A nanobody against a NifB/NifX family protein

The surface that this nanobody covered was built around one helix of its target, a NifB/NifX family molybdenum-iron cluster-binding protein. An exposed tyrosine stood in the middle, with acidic side chains toward one end of the helix and a lysine toward the other.

The target sequence was: MTRVCVPTAGPGGLEDAVGEHFGRVPTYTIFDSGTRKVEIVGNTSEHAGGSGLPADILSKLNINVLLCRGAGRRALDIFGNNGIEVCIGVDGTAGEAIYAWKAGTLSSASNADACQQHAFHDHTKDET

The starting nanobody was: QVQLQESGGGLVQPGGSLRLSCAASGSISSIDAMGWYRQPPGKQREWVATIFKTRPIKYADSVKGRFAISRDNAKNTVYLQMNDLKPEDTAVYYCNAFRNAEDSWGQGTQVTVSS

Folding the sequences together gives this model.
């Protein structure tokens, strides 16, 4: 089971656009690869009128992967310390971003390997 | 749920060409992404190419410059043009669609590249 988060520029959901910056979006769209459920969570950080750094708030959402356009070094340190893989160079809609992750076409910010869902033969995933 | 049916596979000599088709049961203009995968004999299924609703087309390194994915929204069909075919391209080719957080898969079409 992998919880995949996409910062979304509007109300959230798979048809919504990937936001320009992970911390300056109104919503996060979270896809669970095992259940295929989609959850929309409001951004409660200081960049969206709340308090706290967006990276700290995202780290508390039990996500495993963040799909975004990019992230700064401080944010990457926070995500890495919380076991969150960051895939960069992500655009289009949240649905397209999630498929690109499943297909292994995204780059990881934290290593040279492709950012992707692992195949069933290695682990049980959302392949059915 | 989108129903997918592949066609166009067959036996071809090295250096030859084939065009695969993937017909969808409904409009493909709203589908987030469609793609081709292949399973070579005795190997795991591997990604080949993806065509997105809005993102750029992507290809696996092993097929870049030889394969071209395209779509025809009026016919609700995605194509894979395969040129300069090699024996290592021998596989069952599967079409995939991703819509509303769900994958749909075709039954596959066999491509065999052999002298």
């Amino acid at each position: 089971m992998t919880r995949v988060c996409v910062p979304t520029a509007g109300p959230g959901g798979l048809e919504d656009a990937v936001g320009e910056h992970f911390g300056r979006v109104p919503t996060y769209t979270i896809f669970d690869s095992g259940t295929r459920k989609v959850e929309i969570v409001g951004n409660t950080s200081e960049h969206a009128g709340g308090s706290g750094l967006p990276a700290d708030i995202l780290s508390k959402l039990n996500i495993n992967v963040l799909l975004c356009r990019g992230a700064g070094r401080r944010a990457l340190d926070i995500f890495g310390n919380n076991g969150i893989e960051v895939c960069i160079g992500v655009d289009g809609t949240a649905g397209e971003a999630i498929y690109a992750w499943k297909a292994g076409t995204l780059s990881s910010a934290s290593n040279a390997d492709a950012c992707q869902q692992h195949a069933f033969h290695d682990h049980t995933k959302d392949e059915t | 749920q989108v129903q997918l049916q592949e066609s166009g596979g067959g036996l071809v000599q090295p250096g030859g060409s084939l065009r695969l088709s993937c017909a969808a049961s409904g409009s493909i203009s709203s589908i987030d992404a469609m793609g081709w995968y292949r399973q070579p004999p005795g190997k795991q299924r591997e990604w080949v190419a993806t065509i997105f609703k809005t993102r750029p087309i992507k290809y696996a390194d092993s097929v870049k410059g030889r394969f071209a994915i395209s779509r025809d929204n009026a016919k609700n069909t995605v194509y894979l043009q395969m040129n300069d075919l090699k024996p290592e391209d021998t596989a069952v080719y599967y079409c995939n669609a991703f819509r509303n957080a769900e994958d749909s898969w075709g039954q596959g079409t066999q491509v065999t590249v052999s002298s």

Residues were numbered sequentially along each chain, without an antibody scheme. Every structure and every change in binding came from computation; none was measured.

At the start, target Y99 was surrounded by binder A33, Y37, T50, F52, N96 and F98. The binder's CDR2 loop held target E96 through K53, T54 and R55, and formed salt bridges to target E15 and D91. Each candidate was built on, and compared with, the best design so far, which we will call the baseline.

1. T54Y/F98V was predicted to impair binding severely. Binder T54, in CDR2, had hydrogen-bonded to target E96, while F98, in CDR3, had lain across target G95, I98, Y99 and K102. The candidate could not be placed reliably, so we can only infer that tyrosine crowded a snug polar site, that valine covered too little of the helix, or both. The starting design remained the baseline.

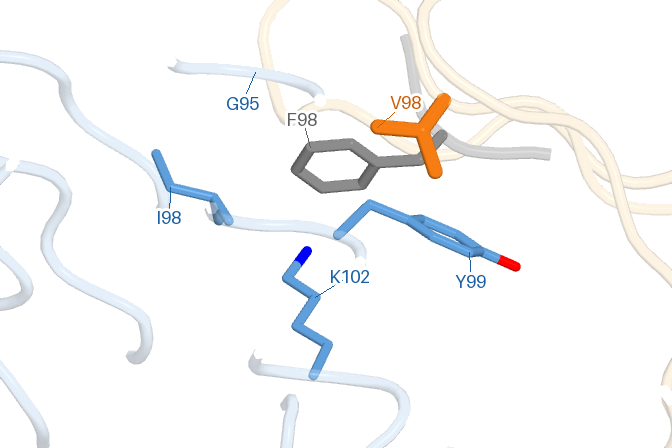
Binder swap F98V, with the old side chain in gray, the new one in orange, and target G95, I98, Y99 and K102 in blue. Only one of the repeated predictions is pictured each time, with dashes for its possible hydrogen bonds; a bond that most other predictions lack is treated as absent in the text.

2. With F52W alone, predicted affinity fell sharply, and the swap was dropped. This CDR2 phenylalanine had rested against target E96, Y99 and A100. No dependable arrangement emerged for tryptophan. It was still aromatic, so the likely difficulty was that its larger double ring did not fit the space beside the helix.

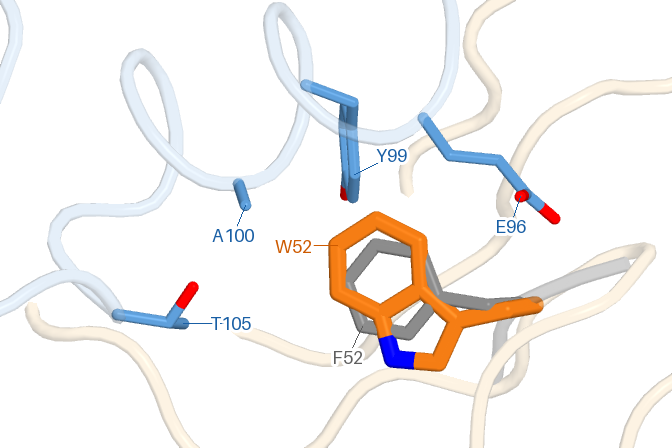
Binder swap F52W beside target E96, Y99, A100 and T105.

3. K53R/T54I was expected to reduce affinity, and the baseline stood. Binder K53 had formed a salt bridge with target E15, and both CDR2 residues had hydrogen-bonded to target E96. Arginine preserved the charge, whereas isoleucine removed a hydroxyl suited to bonding with a carboxylate. That loss was a plausible cause, but the swaps came together and the new geometry was uncertain.

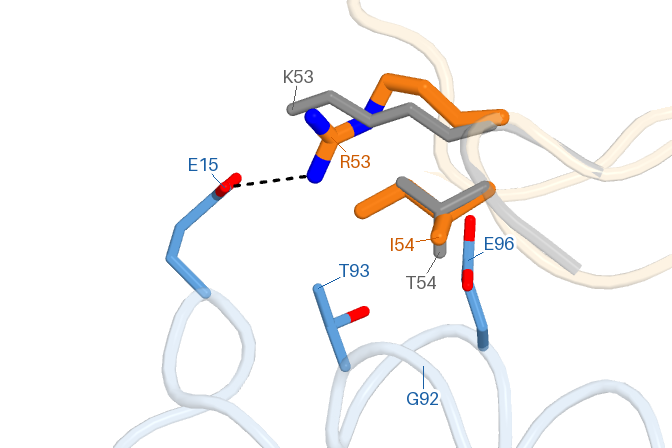
Binder swaps K53R/T54I near target E15, G92, T93 and E96.

4. Predicted binding was greatly reduced by F52V/F98H, and neither swap was kept. Both binder phenylalanines had pressed against target Y99 and its helical neighbours. The model gave no trustworthy replacement contacts, but a short valine and a more polar histidine probably made a poorer cover for this largely nonpolar patch.

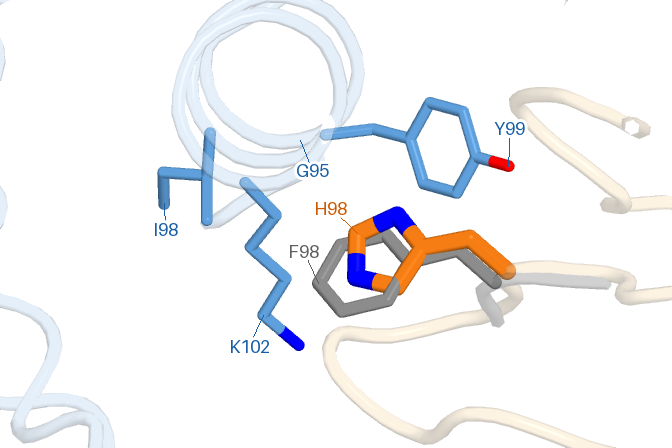
Binder swap F98H with target G95, I98, Y99 and K102.

5. D32H/D103E was predicted to improve binding and became the baseline. In CDR1, binder D32 had touched target G95 while holding a negative charge close to target E15. Histidine removed that like-charge pairing and lay against target L14, E15, G95 and E96. In CDR3, the salt bridge from D103 to target K102 gave way to a glancing contact. The gain therefore seemed more likely to come from position 32, though neither swap was tested alone.

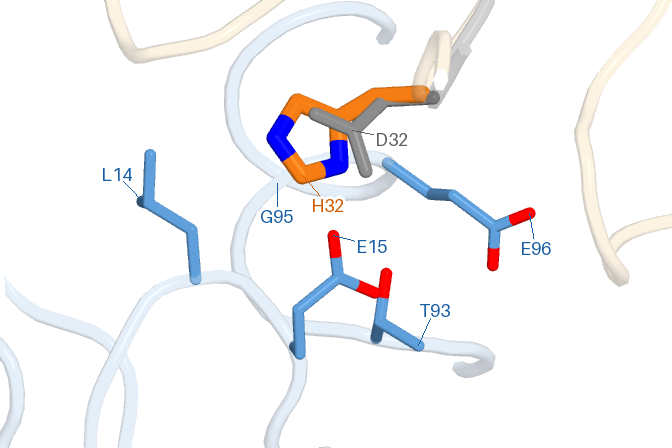
Binder swap D32H among target L14, E15, T93, G95 and E96.

6. R55K/P56K was predicted to destabilize the complex substantially and was set aside. Binder R55 had tied CDR2 to target D91 and E96 through a salt bridge, hydrogen bonds and packing. K55 made no lasting contact, although K56, replacing a proline with no steady partner, took over the bridge to D91. Elsewhere, binder Y37 and K53 lost hydrogen bonds to target Y99 and E96, and binder F52 lost touch with target A100. Keeping a charge pair was apparently not enough to keep the loop seated.

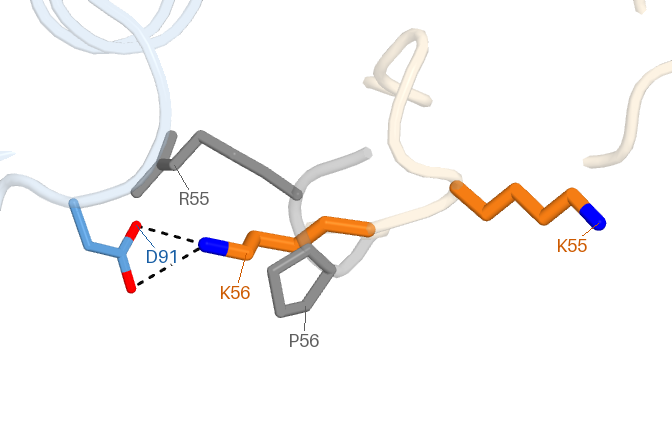
Binder swaps R55K/P56K near target D91, with the old binder laid onto the new pose.

7. F52H/T54H brought a steep fall in predicted affinity, leaving the baseline in place. The swaps replaced the binder's phenyl ring beside target Y99 and A100 and its hydroxyl beside target E96. Histidine may have been too polar for the first site and too bulky for the second, but there was no reliable structure to check this against.

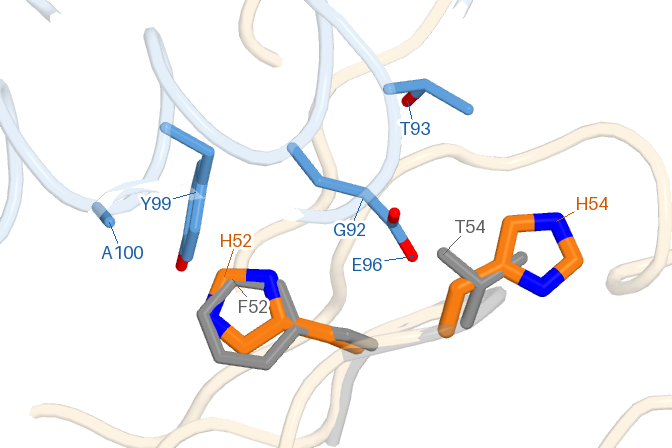
Binder swaps F52H/T54H with target G92, T93, E96, Y99 and A100.

8. R55I/F98V was expected to reduce affinity greatly and went no further. Isoleucine could not reproduce the salt bridge from binder R55 to target D91. Valine offered far less surface than binder F98, which in this baseline reached target F31 as well as the helix. With the candidate's position unresolved, either loss could have been responsible.

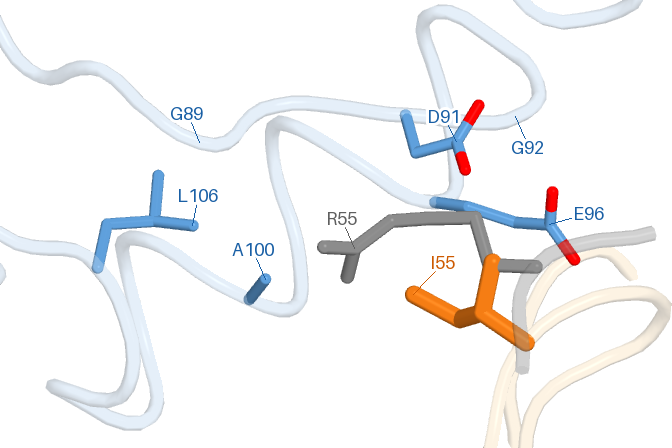
Binder swap R55I near target G89, D91, G92, E96, A100 and L106.

9. For T54E/F98W, predicted binding was much reduced, and both swaps were discarded. Binder T54 had been a hydrogen-bond partner for target E96, so a glutamate there would probably have set two negative charges side by side. Tryptophan may also have overfilled the site of binder F98 beside target I98 and Y99. Both ideas rested on the old contacts, since no convincing new complex appeared.

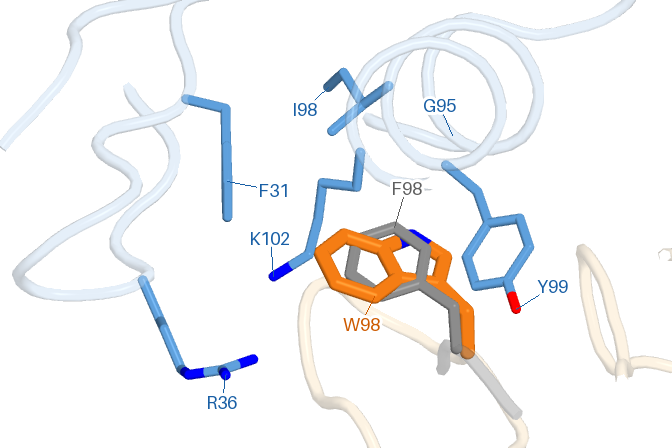
Binder swap F98W with target F31, R36, G95, I98, Y99 and K102.

10. G35Y/A101V was predicted to impair binding heavily, so the baseline held. Binder G35, in CDR1, had just grazed target Y99, and A101, in CDR3, had leaned on target F31. Both swaps added bulk, and the binder found no well-defined position. A tyrosine in place of glycine may have intruded on the space that received target Y99, though the valine could also have contributed.

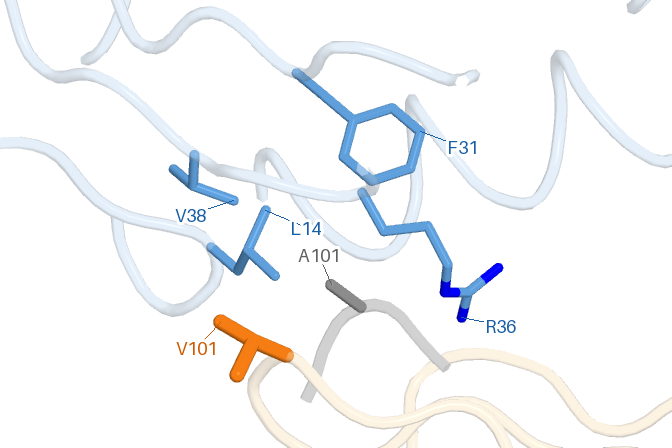
Binder swap A101V beside target L14, F31, R36 and V38.

11. Predicted affinity rose with N100G, which was carried forward. This CDR3 position only brushed target L14 before and after, and neighbouring binder A101 actually lost its contact with target F31. The contacts thus did not explain the gain. Glycine can adopt backbone angles that strain most residues, so it may have let the loop relax.

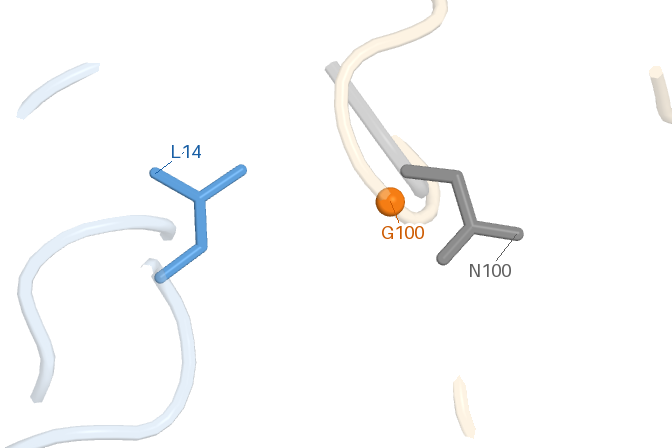
Binder swap N100G next to target L14.

12. G35A/R55K was predicted to destabilize the complex markedly and was not adopted. In this baseline, binder G35 made a backbone hydrogen bond to target Y99, while binder R55 contacted target D91, G92 and E96. The new interface could not be modelled with confidence. Even a methyl group might have crowded Y99, and lysine lacked arginine's broad, flat hydrogen-bonding end. R55K had now appeared in two unfavorable pairs, which cast suspicion on it without isolating it.

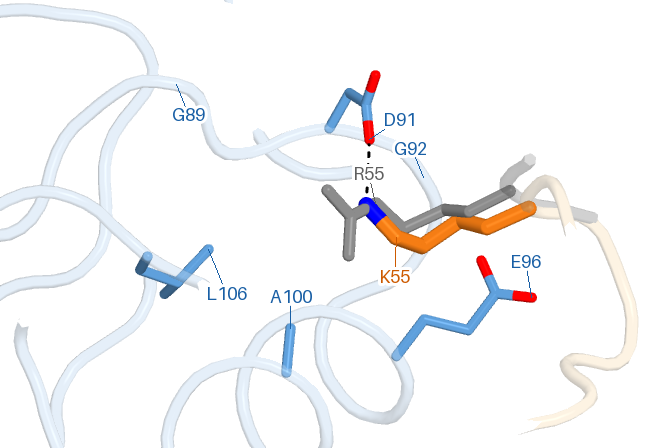
Binder swap R55K with target G89, D91, G92, E96, A100 and L106.

13. After H32W/E102Q, predicted affinity fell a long way, and the baseline was retained. Binder H32 had sat against target L14 and G95, and E102, in CDR3, had formed a salt bridge with target R36. Tryptophan may have been too large where histidine fitted, and glutamine gave up the charge that complemented R36. The resulting model was too uncertain to separate these explanations.

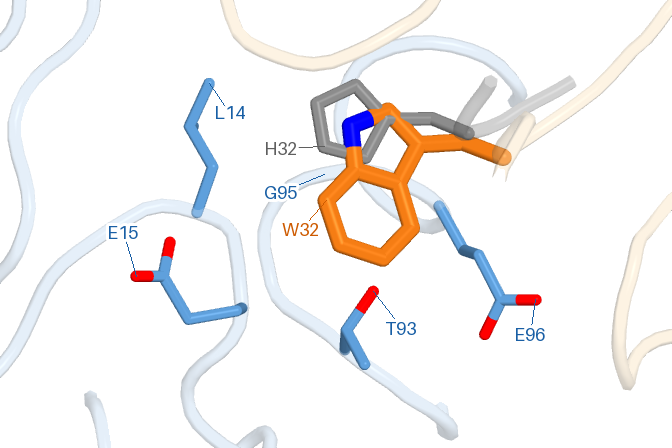
Binder swap H32W among target L14, E15, T93, G95 and E96.

14. A33G/M34L was expected to enhance affinity, and both CDR1 swaps joined the baseline. Binder A33 had rested on target Y99, which glycine merely skimmed, and position 34 stayed marginal to the interface. Elsewhere, binder F52, K53 and K58 gained contact with target Y99, E96 and T105, respectively. Binder Y37 lost its hydrogen bond to Y99, and binder R55 its contact with target G92. The pair may have let CDR2 settle differently against the target.

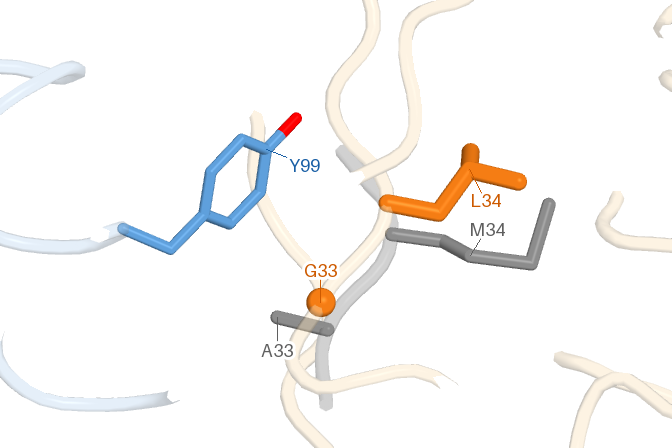
Binder swaps A33G/M34L beside target Y99.

15. F52Y/E103W was predicted to stabilize the complex and was kept. Binder Y52 retained the contacts with target E96, Y99 and A100. In CDR3, E103 had by then formed a salt bridge with target K102; tryptophan traded it for broad contact with target F31, R36, K102 and F120. Binder R45 gained a hydrogen bond to the backbone of F120, and binder N96 and E102 gained packing against F120 and R36, although binder K53, K58 and F98 each lost some. The large ring plausibly extended the interface, but its effect was not separated from that of Y52.

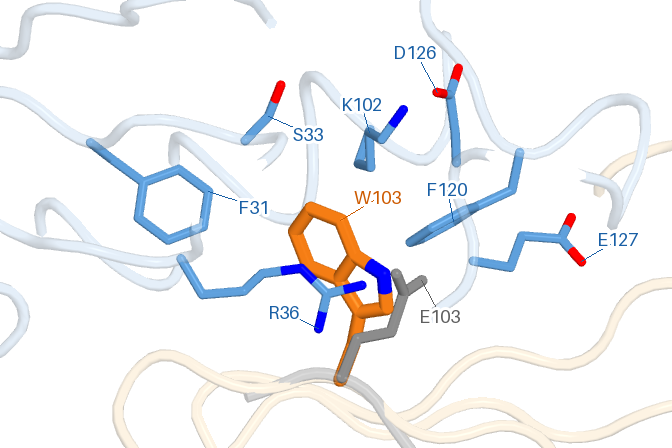
Binder swap E103W with target F31, S33, R36, K102, F120, D126 and E127.

That candidate was the best overall. It differed from the start by D32H/A33G/M34L/F52Y/N100G/D103W, its interface was confidently modelled, and its predicted binding was greatly improved over that of the starting nanobody.

Its sequence was: QVQLQESGGGLVQPGGSLRLSCAASGSISSIHGLGWYRQPPGKQREWVATIYKTRPIKYADSVKGRFAISRDNAKNTVYLQMNDLKPEDTAVYYCNAFRGAEWSWGQGTQVTVSS

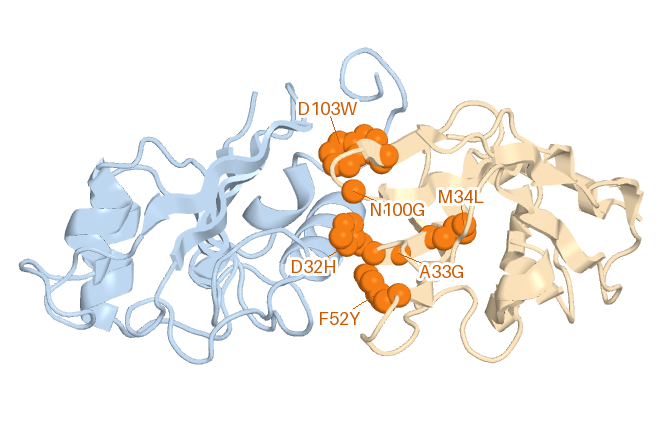
The whole final complex, with the target in pale blue, the binder in pale orange, and side chains that differ from the start as orange spheres.

So what did this target want from a binder? Around target Y99, the predictions favored a close-fitting cradle: phenylalanine or tyrosine at binder position 52, phenylalanine at 98, a hydrogen-bonding asparagine at 96 and glycine at 35. Facing the target's acidic E15, D91 and E96, they favored lysine at 53, a small hydroxyl-bearing threonine at 54 and arginine at 55, with histidine in place of an acid at 32. Toward target F31, R36 and F120, the preferred design offered glutamate at 102 and tryptophan at 103. Glycine at 100, and G33 together with L34, were also favored despite little direct contact.

The predictions argued most directly against tryptophan at binder position 52. Less certainly, because the evidence came from paired swaps, they argued against enlarging G35, replacing T54, R55 or F98, putting valine or histidine at 52, and combining a bulkier residue at 32 with a neutral one at 102. On the whole, they favored preserving the fit along the central helix and adding bulk at the edge of the interface, beside target F120.